Q: The target is a bacterial MoaD/ThiS family protein: MAKVIIPFPLRKYAGNRREVIIDGDNLKETMELLLRQYPGLETINHDSALLSIFINNRLIRTGSEKWDTFILNNEDEIALIIPIAGG

The starting antibody Fv, with heavy (HC) and light (LC) chains each numbered sequentially: VH: QVQLVQSGAEVKKPGSSVKVSCKASGGTFRKMGISWVRQAPGQGLEWMGSILRIYDIVNYAQKFQGRVTITADESTSTAYMELSSLRSEDTAVYYCARLHKHAADHWGQGTLVTVSS VL: DIQMTQSPSSVSASVGDRVTITCRASQGVNVLFNWYQQKPGKAPKLLIYAADELQSGVPSRFSGSGSGTDFTLTISSLQPEDFATYYCQQTMSAFTFGQGTKVEIK

Backbone model:
């Protein structure tokens, strides 16, 4: 299970939660499960030019076609970041 | 591909306002982030604010909060930056730029705004 | 605010020289960091994003490195078209530019 940290402007689509726990085996599955649970987050399109994803503070530099190669463990942290003033 | 074309140069008096336009082409405008960056003569680059239409976000640099308004019209694929209460130190070239990821990868040609009495 | 300090402010160099420009952030910015080139009368041009990723169409003589607070832009063999001003930028919190480094012909 991994913790997904939701950027402040999108929390209204994630039950006003700062973070959510998703039981996915890899980044691709985790992102798919997140969107099933919170459909309002669909603006985090995996090919969006405006979204950056960090796993344990390391930037994911590949496109969504390789997200299944990022295996997730318990207590892994996935931060979703969009470019805004103040981060 | 992506092109950003800005409105022409303007001469303004202190205390007035200016509104600069930035028309985008060659992409899906709603999915673009647009940043505004200015450069005074002989000076460096200064970020003013950004608009991210797909997330319904507009953010301003603290220095410009209260004087700058950034908007977008999706029907014309045009972003706008309006700066009010102009002073002589607001004389600068004003750029719009497209955000891709966290970087400004395409820039408009710049708009010179001169504030003088 | 995260302040960005570039060094040096200017460098005088010859064609073929290796040029190194550094930038220090007042707080950690991970790899949310870019380099831009600007020639007189022109808009800036993105060279490097995410600290070390080369933008499409940028010659491979440009490279970036660093993470956290200390970042470097390197031009491995300076060409005549590389005489310009270079700006660093962080995008972790507010978009802050360094003050610029002018690369001039010796």
């Amino acid at each position: 299970m991994a913790k997904v940290i939701i950027p402040f402007p999108l929390r209204k689509y994630a039950g006003n939660r700062r973070e959510v726990i998703i039981d996915g085996d890899n980044l691709k599955e985790t992102m798919e499960l997140l969107l099933r649970q919170y459909p309002g987050l669909e603006t985090i399109n995996h090919d969006s030019a405006l979204l950056s994803i960090f796993i344990n503070n390391r930037l994911i530099r590949t496109g969504s076609e390789k997200w299944d190669t990022f295996i997730l463990n318990n207590e892994d942290e996935i931060a979703l970041i969009i470019p805004i003033a103040g981060g | 591909q992506v092109q950003l074309v800005q409105s022409g140069a303007e001469v303004k008096k202190p205390g007035s306002s200016v509104k600069v336009s930035c028309k985008a082409s060659g992409g899906t405008f709603r999915k673009m982030g647009i940043s505004w960056v200015r450069q005074a003569p002989g000076q460096g680059l200064e970020w003013m604010g950004s608009i991210l239409r797909i997330y319904d976000i507009v953010n301003y640099a603290q220095k410009f909060q209260g004087r700058v308004t950034i908007t977008a019209d999706e029907s014309t694929s045009t972003a706008y930056m309006e700066l009010s209460s102009l002073r002589s130190e607001d004389t600068a070239v004003y750029y719009c730029a497209r955000l891709h990821k966290h970087a400004a990868d395409h820039w408009g040609q710049g708009t010179l705004v001169t504030v003088s009495s | 605010d995260i302040q960005m300090t570039q060094s040096p402010s200017s460098v005088s160099a010859s064609v073929g020289d290796r040029v190194t420009i550094t930038c220090r952030a007042s707080q950690g910015v991970n790899v949310l960091f870019n380099w831009y080139q600007q020639k007189p009368g022109k808009a800036p041009k993105l060279l490097i994003y995410a600290a070390d990723e080369l933008q499409s169409g940028v010659p491979s003589r440009f490279s970036g490195s660093g993470s956290g607070t200390d970042f470097t832009l390197t031009i491995s063999s300076l060409q005549p078209e590389d005489f310009a001003t270079y700006y660093c930028q962080q995008t972790m919190s507010a978009f802050t530019f360094g003050q610029g480094t002018k690369v001039e012909i010796k």

A: All structures and outcomes here are model predictions, untested by experiment.

Q: What does HC L99I/LC D52F do?

A: HC Leu99 rests on target Pro83, and LC Asp52 forms a salt bridge with target Arg61. The mutant is predicted to be harmless, with no gain over the start. The isoleucine keeps Pro83 and adds target Leu50, while the phenylalanine lies against Arg61. Extra packing may offset the lost charge pair.

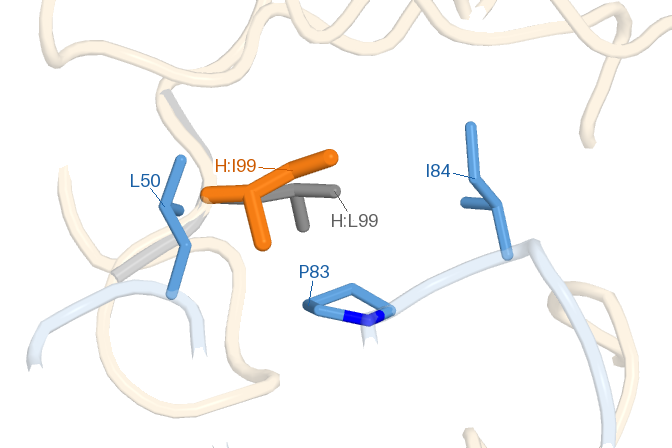
HC L99I near target Leu50, Pro83 and Ile84, with the old side chain gray, the new one orange and the target's residues blue. Throughout, dashed lines are the polar contacts of just the one model drawn; some don't hold up in repeat predictions, and the text doesn't count them.

Q: And HC T28D/H102F?

A: HC Thr28 has no lasting contact, while HC His102 touches target Pro83. The predicted effect is neutral. The aspartate stays off the interface, and the phenylalanine spreads onto target Leu50, Leu51 and Ser52. HC Tyr55 loses target Thr43, which may cancel any benefit.

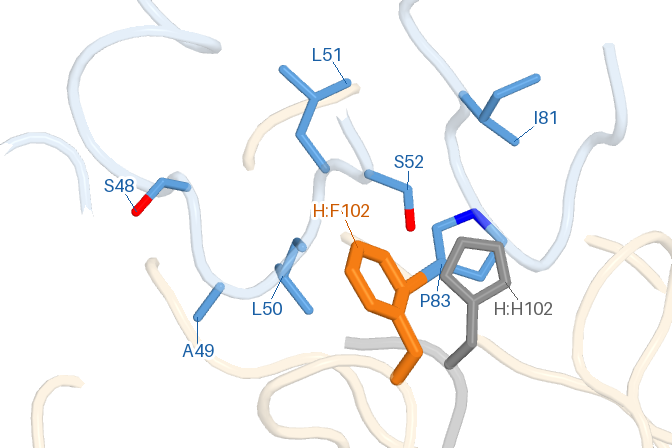
HC H102F with target Leu50, Leu51, Ser52 and Pro83.

Q: How about HC N59I/LC A50P?

A: HC Asn59 sits against target Ala85, and the backbone of LC Ala50 hydrogen-bonds to target Arg61. Changing them is predicted to be harmless. The isoleucine covers target Ile84 and Ala85, and the proline meets target Leu59 but drops the hydrogen bond, apparently an even trade.

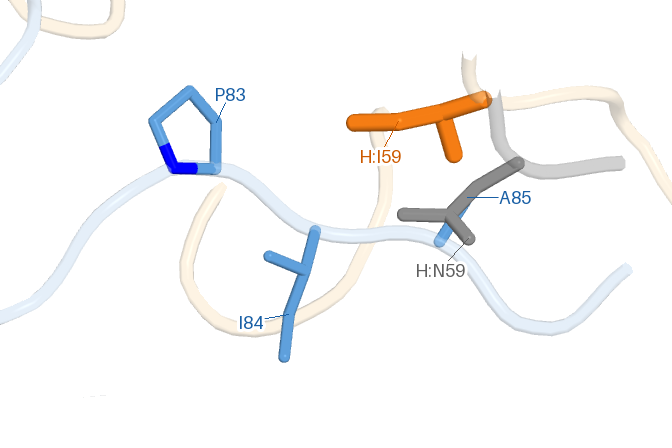
HC N59I beside target Pro83, Ile84 and Ala85.

Q: What happens with HC Y55F/H102F?

A: HC Tyr55 nestles among target Leu10, Thr43, Leu50 and Ile82, and HC His102 meets target Pro83. Predictions put this level with the start. HC Phe55 keeps the same neighbors, suggesting the hydroxyl is dispensable. HC Phe102 extends over target Leu50 to Ser52 and Ile81 to Pro83, without evident reward.

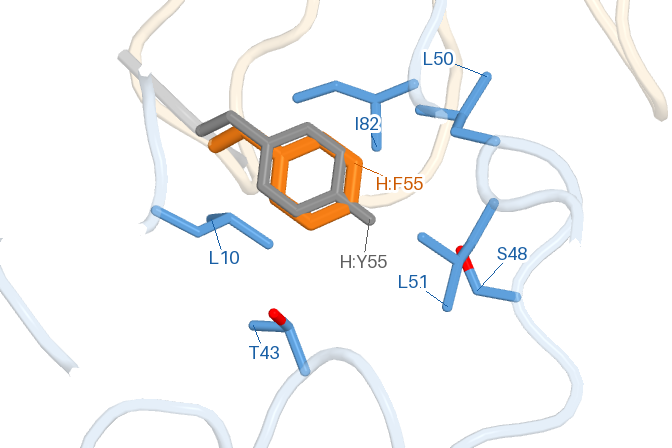
HC Y55F among target Leu10, Thr43, Leu50 and Ile82.

Q: And HC Y55F/H100D?

A: HC Tyr55 occupies that largely hydrophobic patch, and HC His100 leans on target Ala49. This pair is predicted to be harmless. The phenylalanine preserves the ring's contacts, while the aspartate only grazes Ala49, so the histidine's packing probably contributes little.

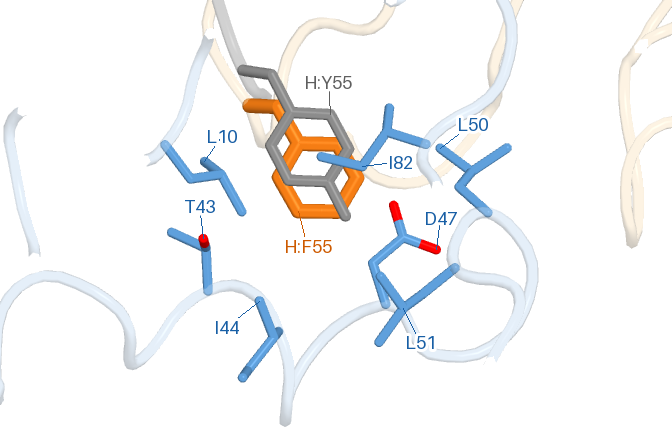
HC Y55F with target Leu10, Thr43, Ile44, Leu50 and Ile82.

Q: What about HC I54E/LC S93L?

A: HC Ile54 brushes target Thr43 and Leu50, and LC Ser93 skims target Gly86 and Gly87. No real change is predicted. The glutamate contacts Thr43 and hydrogen-bonds to target Ser48, and the leucine rests on Gly86. Such peripheral contacts may be too exposed to add much.

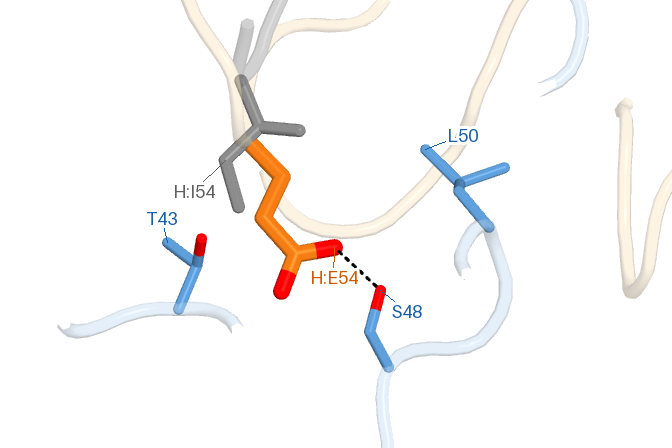
HC I54E near target Thr43, Ser48 and Leu50.

Q: How does HC Y55W/N59D fare?

A: HC Tyr55 contacts target Leu10, Thr43, Leu50 and Ile82, and HC Asn59 touches target Ala85. The mutant is predicted to be helpful and becomes the running best. Tryptophan keeps the packing and, unlike phenylalanine, offers a ring NH, forming a hydrogen bond with Thr43. The aspartate reaches target Ile84 and hydrogen-bonds to the Ala85 backbone, as LC Ser93 and LC Ala94 now do. Anchoring both sites plausibly explains the gain, though neither mutation is isolated.

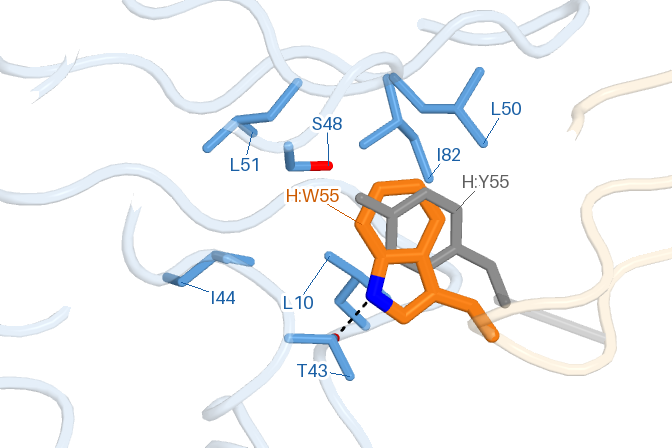
HC Y55W among target Leu10, Thr43, Leu50 and Ile82.

Q: What does HC I54N/W55H do to that design?

A: HC Ile54 touches target Thr43, and HC Trp55 fills the neighboring patch while hydrogen-bonding to Thr43. Replacing them is predicted to be very harmful. The asparagine hardly reaches Thr43, the histidine finds no stable partner, and distant contacts with target Pro83 and Ala85 disappear. A small polar ring probably cannot anchor this greasy patch, though the asparagine may share the blame.

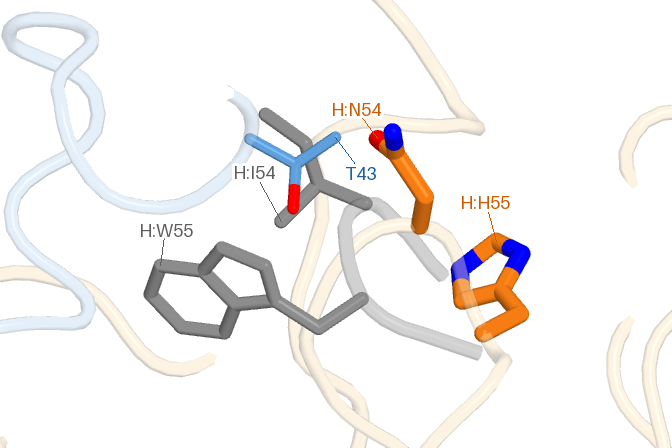
HC W55H/I54N near target Thr43, with the old binder overlaid on the new pose.

Q: And HC K101L/LC M92Y?

A: HC Lys101 hydrogen-bonds to the backbone of target Ser48 and Leu51, and pairs main chain to main chain with target Ala49. LC Met92 just brushes target Ile84, Ala85 and Gly87. The prediction is harmful. Leucine keeps the Ala49 bond and packs there but loses the other bonds, and the tyrosine makes no lasting contact. The backbone carbonyls of this target loop likely favor lysine's amino group.

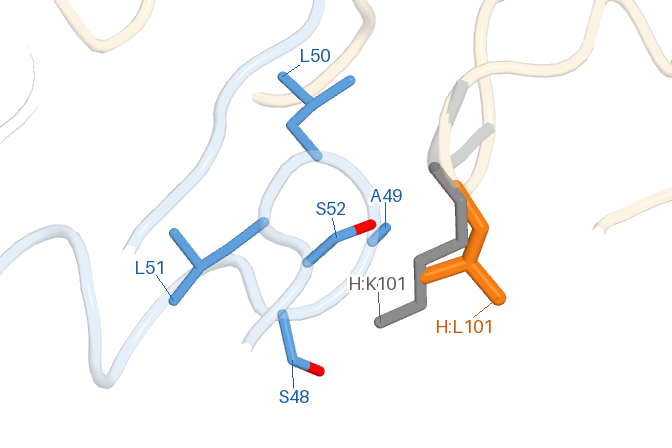
HC K101L beside target Ser48, Ala49 and Leu51.

Q: What of LC D52Q/E53D?

A: LC Asp52 and LC Glu53 each form a salt bridge with target Arg61. This mutant, predicted to be helpful, takes over as the running best. The glutamine lies against Arg61 while the new aspartate keeps the bridge. HC His102 also gains hydrogen bonds to target Ser52 and the backbone of target Ile82. A lone, shorter acid may hold the arginine with less repulsion between neighbors.

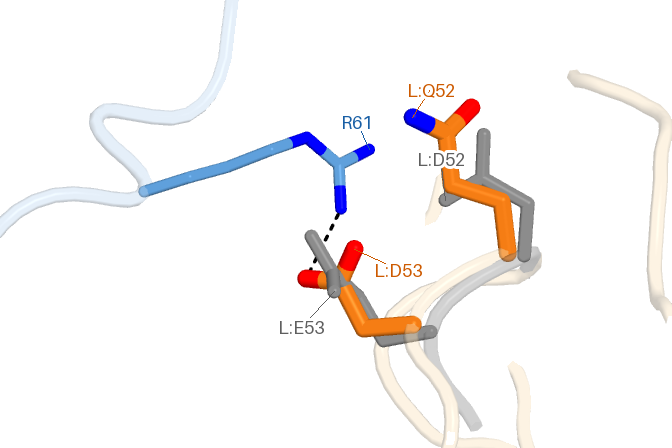
LC E53D/D52Q around target Arg61.

Q: How about HC H102F/LC F95W?

A: HC His102 has those hydrogen bonds and lies along target Ile81 to Pro83, while LC Phe95 covers target Pro83 to Ala85. The swap is predicted to be harmless, and is not kept. The new phenylalanine touches only target Ser52, the tryptophan has no consistent contact, and LC Ser93 and LC Ala94 release Ala85. The contacts do not explain why these losses are tolerated.

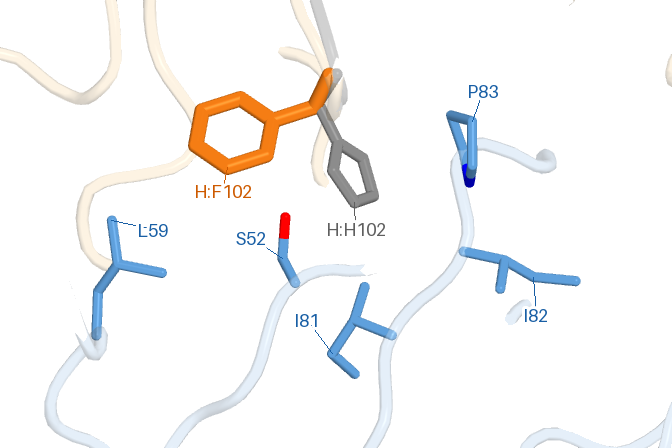
HC H102F with target Ser52, Ile81, Ile82 and Pro83.

Q: And HC I54Y/LC D53E?

A: HC Ile54 rests on target Thr43, and LC Asp53 pairs with target Arg61. Together the mutations are predicted to be harmful. The tyrosine adds target Ser48 and the glutamate keeps the salt bridge, but HC His102 loses its bond to target Ile82. The bulkier ring or longer acid may shift the fit.

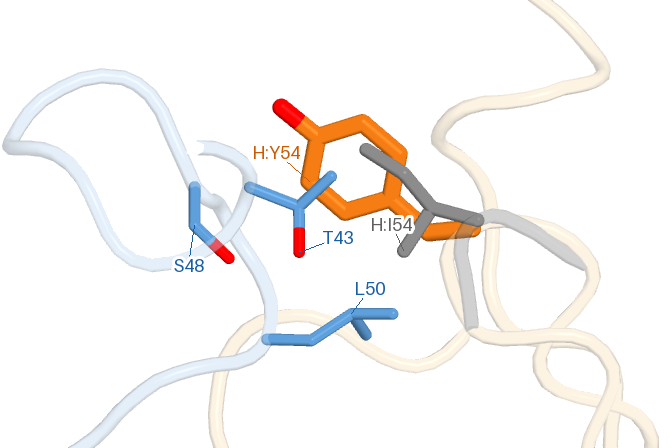
HC I54Y near target Thr43, Ser48 and Leu50.

Q: What happens with HC H102W/LC A50D?

A: HC His102 lies between target Ser52 and the Ile81 to Pro83 stretch, and LC Ala50 bonds through its backbone to target Arg61. A harmful effect is predicted. The tryptophan keeps the Ser52 bond, loses the one to Ile82 and reaches target Leu50 and Leu51. The aspartate retains the Arg61 bond and meets target Leu59. Meanwhile HC Trp55 moves toward target Tyr13 and Leu41, giving up Leu50 and its bond to target Thr43. Since phenylalanine is tolerated at HC 102, the still larger ring, or the added charge, may displace that anchor.

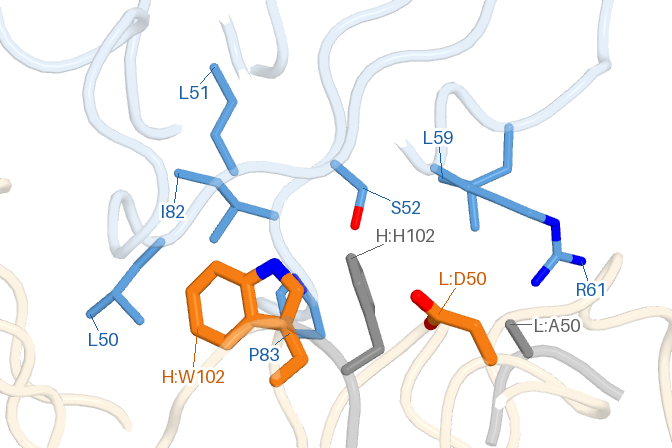
HC H102W/LC A50D with target Ser52, Leu59, Arg61 and Pro83.

Q: What about HC M32N/A103S?

A: HC Met32 only grazes target Leu50, and HC Ala103 makes no steady contact. The pair is predicted to be helpful, giving a new running best. The asparagine lightly touches target Ala49 and Leu50, and the serine stays off the interface. Contacts do not account for the gain; perhaps these polar residues settle the antibody's own loops.

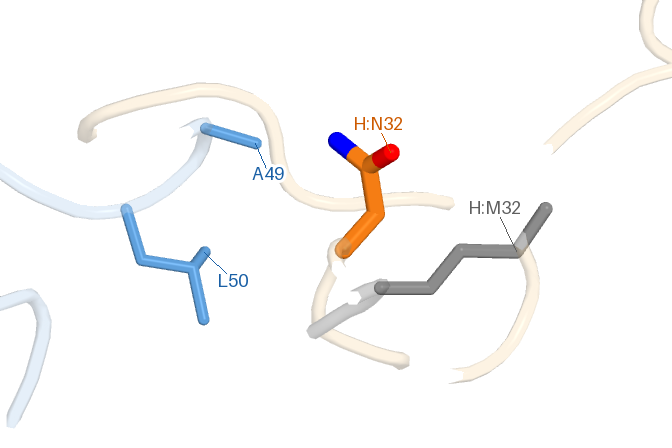
HC M32N near target Ala49 and Leu50.

Q: How does LC N30H/A94F fare?

A: LC Asn30 sits on target Phe54 and hydrogen-bonds to the backbone of target Asn57, while LC Ala94 pairs with the main chain of target Ala85. This is predicted to be harmful. The histidine merely touches Asn57, losing the bond and Phe54, whereas the phenylalanine keeps its main-chain bond and packs on Ala85. Losing asparagine's compact polar fit is the likelier cause.

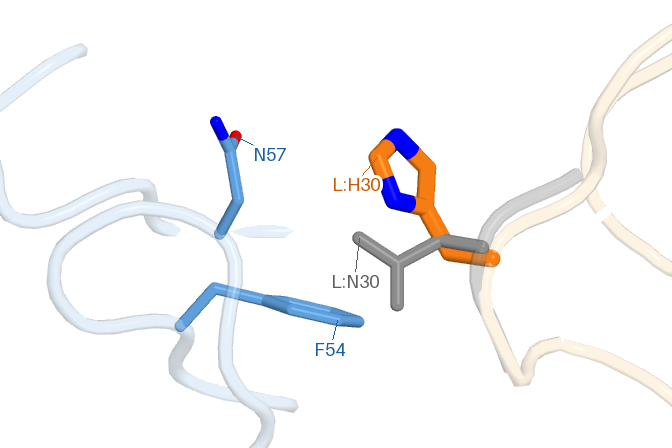
LC N30H beside target Phe54 and Asn57.

Q: And HC K31F/I54M?

A: HC Lys31 skims target Ala49 and Leu50, and HC Ile54 contacts target Thr43. The mutant comes out harmful in the predictions. The replacements make much the same contacts, but HC Trp55 stops packing against Thr43. That disturbance, or a hydrophobic ring left largely unburied, may be responsible.

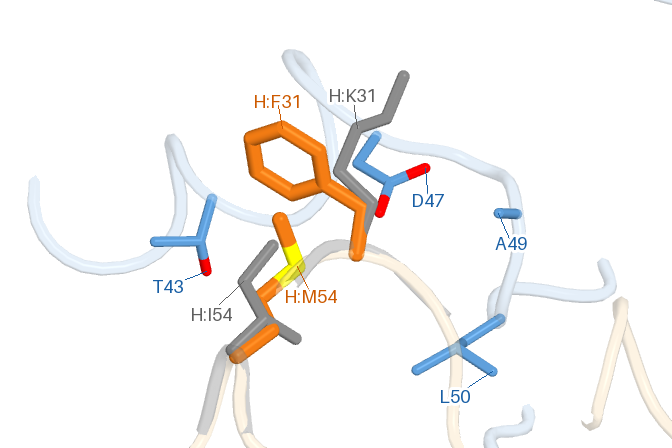
HC I54M/K31F near target Thr43, Ala49 and Leu50.

Q: What does HC L99S/LC F95Y do?

A: HC Leu99 and LC Phe95 both press on target Pro83, the phenylalanine also covering target Ile84 and Ala85. The result is predicted to be severely harmful. The serine leaves Pro83 and only brushes target Leu50, while the tyrosine keeps just Pro83. HC Trp47 loses Ala85, and HC Lys101 loses its bonds to target Ser48 and Leu51. Given that isoleucine at HC 99 and tryptophan at LC 95 are tolerated, a cavity left by serine is a plausible cause, though tyrosine's hydroxyl may contribute.

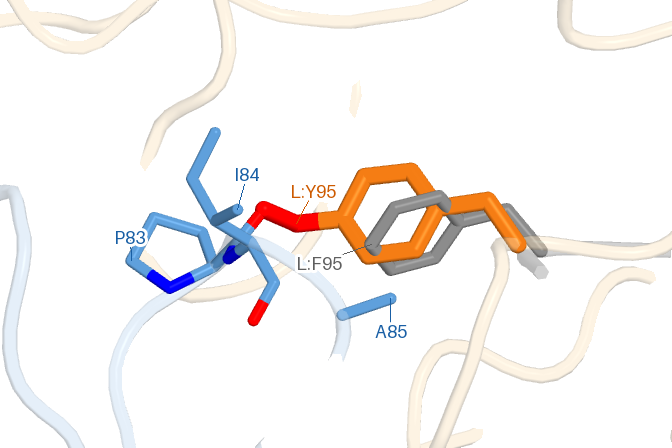
LC F95Y against target Pro83, Ile84 and Ala85.

Q: Which design is best overall?

A: The one carrying HC M32N/Y55W/N59D/A103S and LC D52Q/E53D is predicted to be far better than the start, with a confidently modelled interface.

Its sequence is: VH: QVQLVQSGAEVKKPGSSVKVSCKASGGTFRKNGISWVRQAPGQGLEWMGSILRIWDIVDYAQKFQGRVTITADESTSTAYMELSSLRSEDTAVYYCARLHKHSADHWGQGTLVTVSS VL: DIQMTQSPSSVSASVGDRVTITCRASQGVNVLFNWYQQKPGKAPKLLIYAAQDLQSGVPSRFSGSGSGTDFTLTISSLQPEDFATYYCQQTMSAFTFGQGTKVEIK

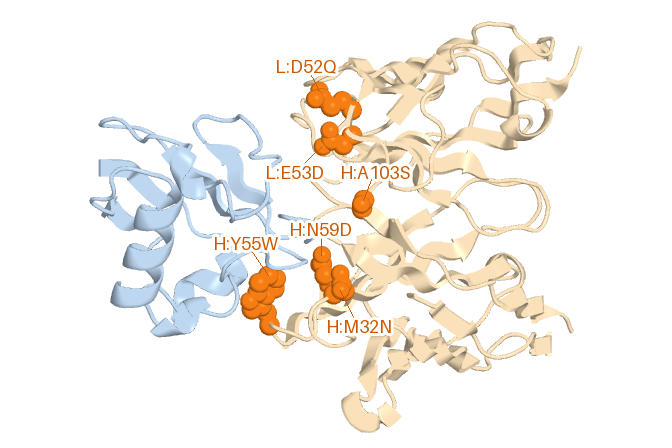
The final complex, with the target pale blue, the binder pale orange and side chains that differ from the start as orange spheres.

Q: What does this target want from a binder?

A: The predictions favor a large aromatic at HC 55 against target Leu10, Leu50 and Ile82, with tryptophan also bonding to target Thr43. They favor a branched hydrophobic residue at HC 99 on target Pro83, with LC Phe95 alongside and histidine or phenylalanine at HC 102.

Much of the polar recognition involves the target's backbone: HC Lys101 holds the Ser48 to Leu51 loop, LC Asn30 holds Asn57, and HC Asp59, LC Ser93 and LC Ala94 hold Ala85. Target Arg61 appears well served by aspartate at LC 53 beside a neutral LC 52.

The predictions argue against small polar residues at HC 55 or 99, removing the hydrogen-bonding side chains at HC 101 or LC 30, and adding hydrophobic bulk at HC 31, 54 or 102 beyond what is tolerated above. Because mutations come in pairs, these assignments remain inferences, and extra contacts alone often bring no predicted gain.